# Swapping side chains in a minibinder against a Eubacterium flavodoxin domain-containing protein

Our target is a flavodoxin domain-containing protein from Eubacterium.

Target sequence: MRILAIYSSKNGTSQFCVEKIKEQLGDALVLCDLNQDPVDLSGYDGYLIGGSIRMGQYPRKLKKLLKKQRDQIRTKPLVFFVNCGFPENMRDYIKGNIPVELAEHASECYCFGGRLDLAILTGTDRMVATAVTRQSNGSGRPAVALKMDQIEACAQKLKAWVEGEGE

Starting binder sequence: MSLEELIEEVKKLVKKVDDKADEKHEEEFDRILGAVDALYYFYQSYDLEDNPAVAKGLYKLLKYFYKRLQKIEREIEQ

The predicted pose of the binder on its target:
Amino acid sequence: MRILAIYSSKNGTSQFCVEKIKEQLGDALVLCDLNQDPVDLSGYDGYLIGGSIRMGQYPRKLKKLLKKQRDQIRTKPLVFFVNCGFPENMRDYIKGNIPVELAEHASECYCFGGRLDLAILTGTDRMVATAVTRQSNGSGRPAVALKMDQIEACAQKLKAWVEGEGE
Amino acid sequence: MSLEELIEEVKKLVKKVDDKADEKHEEEFDRILGAVDALYYFYQSYDLEDNPAVAKGLYKLLKYFYKRLQKIEREIEQ
């Protein structure tokens, strides 16, 4: 069984997450970064699809893929993931970004958490820049934690597909 | 206009521009989206009632990016 991971990574977060999953699945998981390559859905037995939410939106290329290719995507086992800072908003993110027939078809939608770059907030306002610096570890990278338990759960879900466990 | 109202206006404009953005504006829109998303995350994470100076700074930055989004919207609609 071969699974295609389709993702759009703006700051490397989604890339990191799918690479961690690939460490467990090896050649059974093929990675497709929508920002680098055209997607080819043919020849796969399942899909892992996801990306980062910014202002409530998946990346534009990902939303376009889901709308244009929904009939093909829904023919196979499907898992979604979301990188976001507020897991409590997952229902709204799903409703706003994923066609209903794909959301109902998918086995799961995982929230992997995320990383935000707050360096842009160190602009002209001294009080905001000071507050942002306190939340950073000195590297300019905000410490929005990845939810490694969710990344692991996703990996185990996909391994079950590949290995046919749950017979 | 309150900070909450400005946030809602920014959300609406982001969606409108995202739906219509062309290749010429995509890089600038993406940078602005990253910035307003970080401002929105900070807005949701920080106790602004106890930090009014931070709230004012946040409003100023968010209004700046809102105006940049409005410029993109006008250019797309030409």

Every structure and outcome here is computed rather than measured, with each effect coming from a comparison of predicted interfaces.

## D37Y/F42I/L58W

We begin with D37Y/F42I/L58W, and the candidate scores about level with the parent sequence, our name for the best design so far. In binder helix 2, D37 lies against target R54 and M55 and hydrogen-bonds to the M55 backbone. Tyrosine keeps R54 but trades M55 for target F86, L116 and a hydrogen bond to the G85 backbone. Binder F42 covers target A131, V132 and Q135, whereas the smaller isoleucine reaches only V132. Binder position 58 just grazes target V128 either way. Gains and losses may cancel, and the starting design stays.

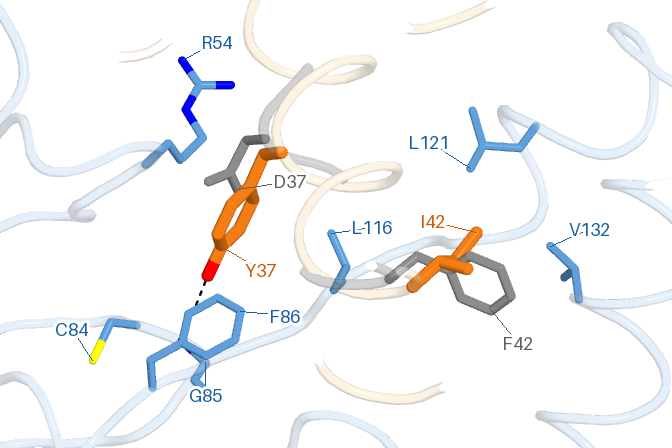
D37Y and F42I, with old side chains in gray, new ones in orange, and target residues including R54, F86, L116 and V132 in blue. Only one of the repeated predictions is pictured each time, with dashes for its possible hydrogen bonds; the text follows the consensus of the predictions, so the two can differ.

## E26L/Y41F/Y46Q

With E26L/Y41F/Y46Q, the modelled interface deteriorates. The new leucine settles against target R60, which the glutamate hardly reaches. Without its hydroxyl, the ring at binder position 41 keeps target L116 and V144 but loses F86, while binder loop position 46 moves from target A131 to Q135. Giving up contacts made by the two tyrosines could be the cost, although we cannot separate the swaps. None is kept.

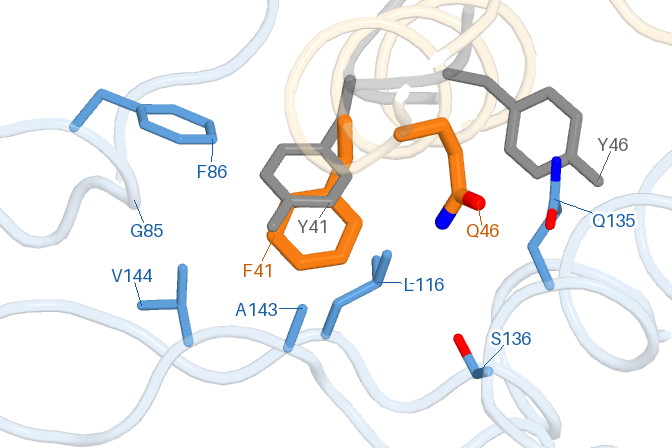
Y41F and Y46Q beside target F86, L116, Q135 and V144.

## S45T

The single swap S45T is expected to help. Serine, in binder helix 2, only brushes target F86. Threonine rests against that ring and hydrogen-bonds to target Q135, and nearby binder Y41 picks up target L118. Threonine keeps a hydroxyl while adding a methyl group, which plausibly suits a spot between an aromatic ring and a polar amide. This candidate becomes the parent sequence.

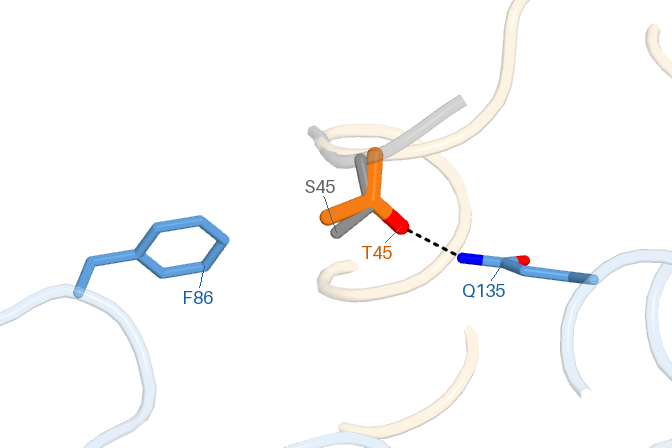
S45T with target F86 and Q135.

## D18Q/D30E/G57V

Next comes D18Q/D30E/G57V, which scores below the parent sequence. In binder helix 1, D18 forms a salt bridge with target K63 and a backbone hydrogen bond to R60. Neutral glutamine gives up both, stays against R60 and bonds to the backbone of target Y58. Binder position 30 retains its salt bridges to target K10 and R54, and the valine replacing G57 in binder helix 3 finds no lasting partner.

The binder also sits differently: its A38 and L39 leave target L121, and its Y41 leaves L118. That lost hydrophobic contact may explain the result, but no one swap can be blamed, and we carry none forward.

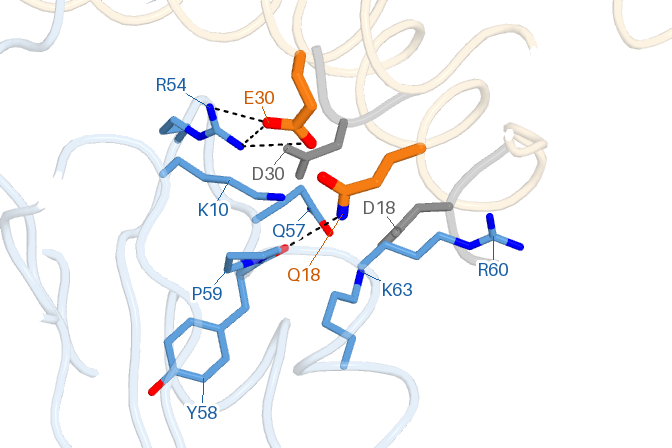
D18Q and D30E among target K10, R54, Y58, R60 and K63.

## V36S

V36S is expected to make a weaker binder. Valine in binder helix 2 leans on target M55, and serine still touches it. Elsewhere, binder Y40 gains target F86 while Y41 loses target L118. A small polar side chain is probably a poorer partner for the greasy methionine, so a contact can survive while its quality falls. Valine stays.

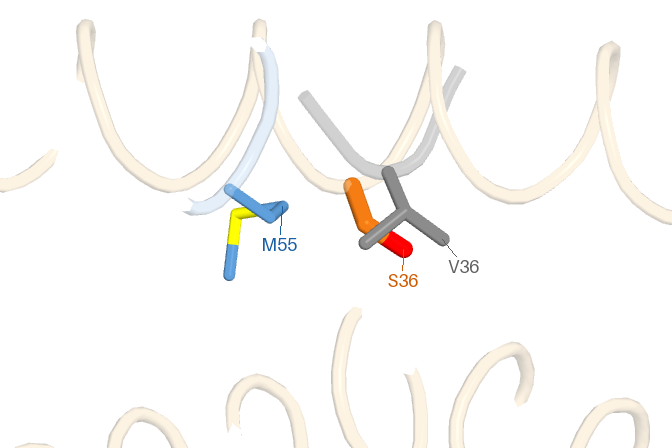
V36S next to target M55.

## L33E/Y41F/T45E

Now take L33E/Y41F/T45E, which scores far below the parent sequence. The prediction cannot place this binder reliably, so we can discuss only the old contacts. Binder L33 lies across target R54 and M55; Y41 nestles among target F86, L116, L118 and V144; and T45 meets target F86 and Q135. Burying a carboxylate is costly, and putting two at closely fitted positions is a plausible cause, though the lost tyrosine hydroxyl may contribute. All three swaps are dropped.

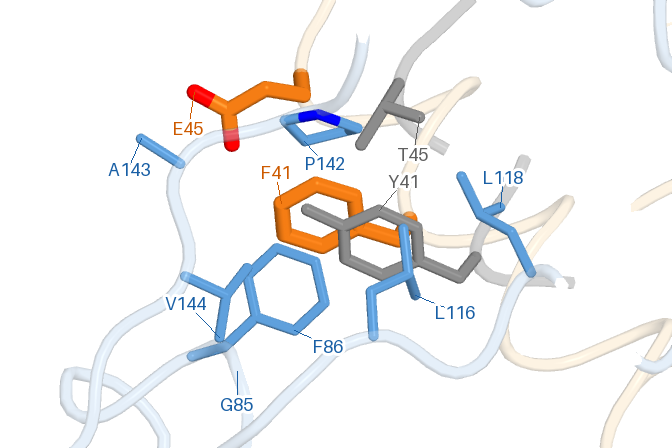
Y41F and T45E with target F86, L116, L118 and V144.

## Q44R

With Q44R, the modelled interface improves. Glutamine, late in binder helix 2, already touches target F86. Arginine preserves that contact and adds a salt bridge to target E88, while binder Y40 also comes against F86. The likely advantage is that a long side chain can lie along the ring and still deliver a positive charge to the acid nearby. Q44R joins S45T in the parent sequence.

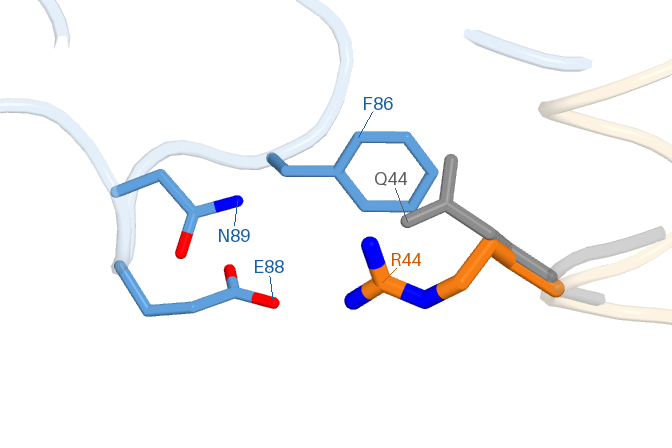
Q44R beside target F86, E88 and N89.

## K20W/D37Y/L39K

The candidate K20W/D37Y/L39K is expected to be a much weaker binder. Binder position 20 has no consistent target partner before or after. Tyrosine at 37 stays against target R54 but loses the aspartate's hydrogen bond to the M55 backbone. Lysine at 39 abandons target L121 for a salt bridge with D125.

The binder repositions, with helix 1 gaining contact at target M55 and Q57, while binder F42 and Y46 lose target A131 and binder A53 loses M127. A new salt bridge apparently does not make up for the disturbed hydrophobic fit. The parent sequence stands.

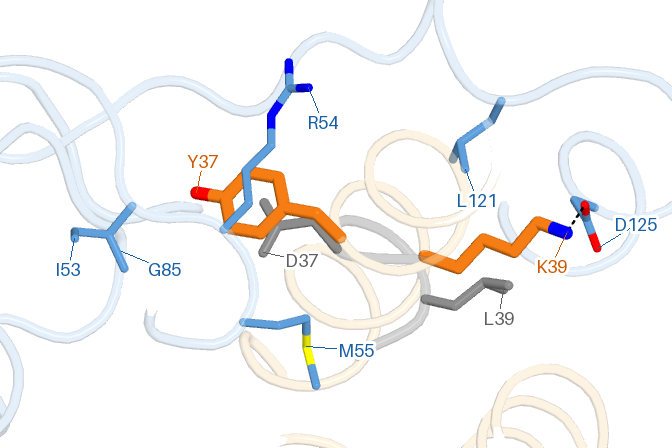
D37Y and L39K with target R54, M55, L121 and D125.

## D30E

Here D30E appears alone, and it is expected to hurt. Either acid, in binder helix 2, forms salt bridges with target K10 and R54, so the local contacts do not explain the result. Further along the helix, binder L39 and F42 lose target L121, and F42 also loses A131. Perhaps the extra methylene nudges the helix in this sequence context. We stay with the parent sequence.

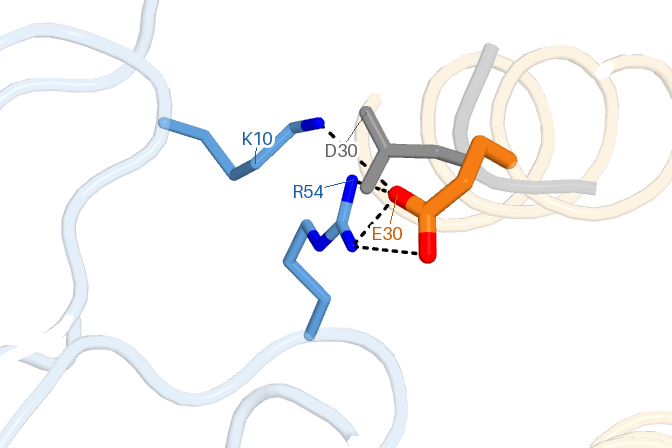
D30E with target K10 and R54.

## L61F

Moving to binder helix 3, L61F scores below the parent sequence. Leucine touches target T124, D125 and V128, but phenylalanine retains only V128. Binder A38 also loses target L121, and F42 loses target V128 and A131. The rigid ring may fit badly enough to lift its neighbours away, so that a larger side chain ends up covering less. Leucine is retained.

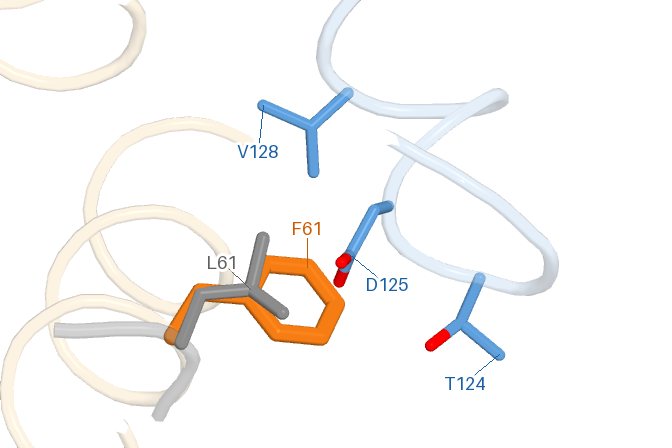
L61F beside target T124, D125 and V128.

## A35I/L39Y/R44E

Under A35I/L39Y/R44E, the modelled interface deteriorates. Isoleucine at binder position 35 makes fuller contact with target I120 and L121 than alanine does, and tyrosine at 39 keeps L121. Glutamate at 44 still touches target F86, but the salt bridge to E88 is gone, leaving an acid near an acid.

Elsewhere, binder D37 gains contact with target M55, but binder D18 loses a salt bridge to R60, F42 loses L121 and A53 loses M127. The charge reversal is a natural suspect, though this candidate does not isolate it. Nothing is carried forward.

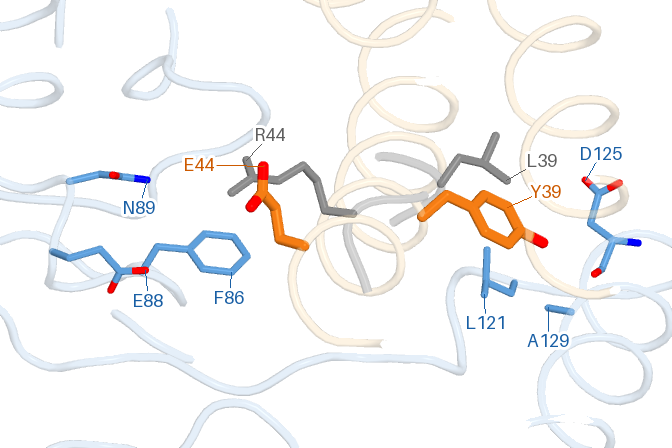
L39Y and R44E with target F86, E88, L121 and D125.

## D18N/A21V/D30E

The combination D18N/A21V/D30E is expected to be a stronger binder. Asparagine at binder position 18 gives up salt bridges to target R60 and K63, remains against R60 and hydrogen-bonds to the Y58 backbone. Binder positions 18 and 21 both lose their backbone hydrogen bonds to R60, with the loop valine now only skimming it, but binder D19 makes one instead. Binder E30 keeps the salt bridge to target R54 and simply rests against K10. Binder K15 gains target Q57, although it also approaches the like-charged K63.

Remember that D30E alone scores below its parent sequence. This suggests that one or both accompanying swaps offset it or change how it fits, perhaps through the rearranged hydrogen bonds. All three enter the parent sequence.

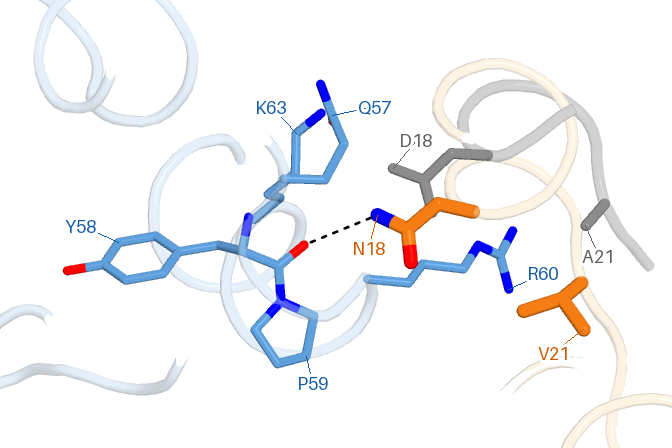
D18N and A21V near target Q57, Y58, R60 and K63.

## A53E

A53E leaves the modelled interface essentially unchanged. Alanine in binder helix 3 touches target M127, and so does glutamate, with no new salt bridge. Presumably the carbons nearest the backbone supply the contact while the charge stays in water. The parent sequence keeps alanine.

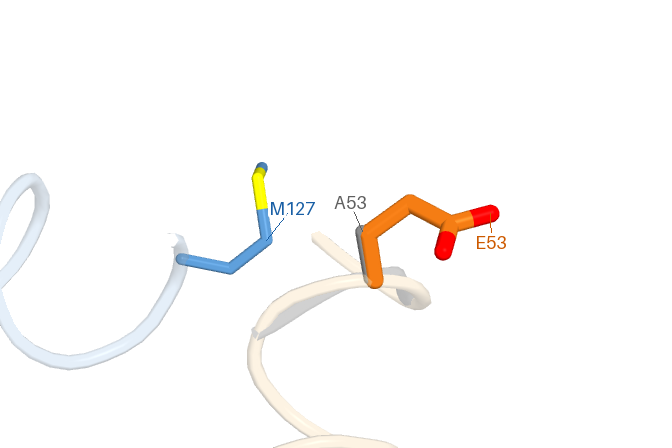
A53E next to target M127.

## A38I

The swap A38I is expected to hurt. Alanine in binder helix 2 fits against target I120 and L121; isoleucine keeps L121, loses I120 and reaches L116 and L118. Its neighbours rearrange, with binder Y41 losing target L118 and A143, and L39 moving from target L121 to V132. Binder Y46 and L61 gain target S136 and V132, respectively. The branched side chain probably crowds the space that Y41 uses, and we keep alanine.

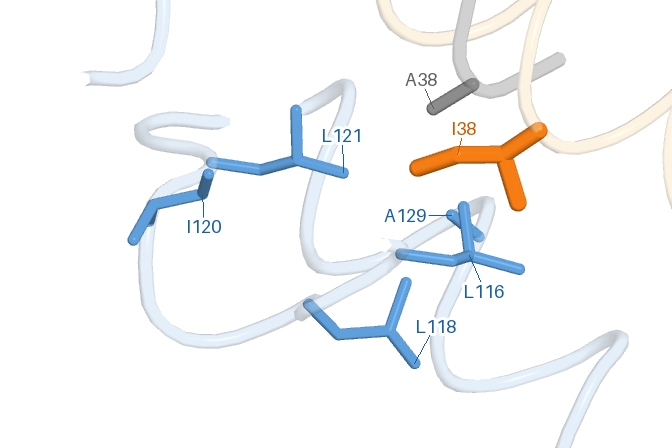
A38I among target L116, L118, I120 and L121.

## V10T/K11L/K71R

With V10T/K11L/K71R, the candidate scores on a par with the parent sequence. Positions 10 and 11 in binder helix 1 go from glancing to closer contact with target M55, while binder position 71 has no stable partner either way. Binder N18 adds contact with target Q57, and R44 a hydrogen bond to target N89. The contacts do not explain why these gains bring no benefit, and the swaps are left behind.

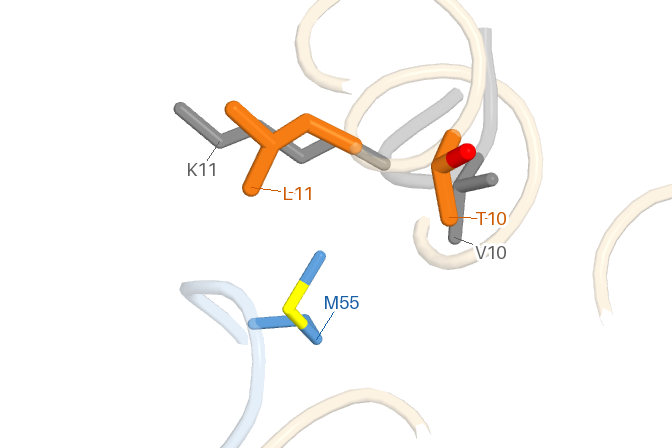
K11L and V10T beside target M55.

## What this target wants from a binder

The best design overall carries D18N/A21V/D30E/Q44R/S45T. It scores far above the starting design, and its interface is predicted with confidence.

Final binder sequence: MSLEELIEEVKKLVKKVNDKVDEKHEEEFERILGAVDALYYFYRTYDLEDNPAVAKGLYKLLKYFYKRLQKIEREIEQ

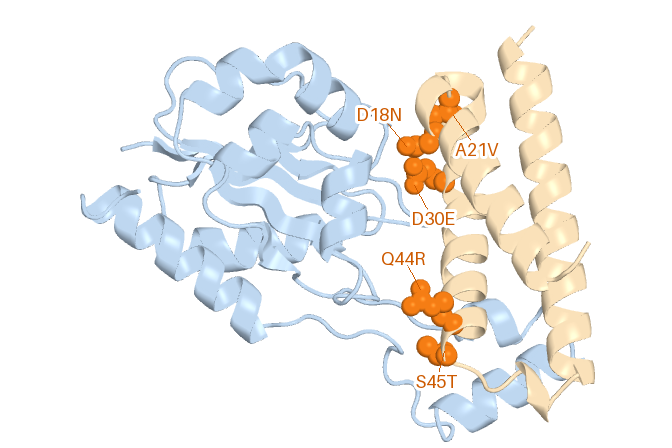
The final complex, with the target in pale blue, the binder in pale orange, and side chains that differ from the start as orange spheres.

The predictions favor a largely hydrophobic face on binder helix 2. Its L33, V36 and Y40 gather around target M55; a small A38 and a nonpolar L39 meet target L121; Y41 sits among target F86, L116, L118 and V144; and F42 covers target A131 and V132. From helix 3, binder V54 and L61 support this face around target V128.

The clearest individual gains lie beside target F86, where the predictions favor side chains that pair close contact with a polar bond: threonine at binder position 45 for target Q135, and arginine at 44 for target E88. Toward the other end, an acid at binder position 30 pairs with target R54, and binder N18 and D19 hydrogen-bond to target Y58 and R60. Glutamate at 30 is favored only in the company of D18N/A21V.

What should we avoid? Single swaps argue against serine at binder position 36 and extra bulk at 38 or 61. Combined swaps argue, less directly, against acids at 33, 44 and 45, lysine at 39 and removing the hydroxyl of Y41. Above all, the predictions favor adding polar partners while leaving the hydrophobic fit intact.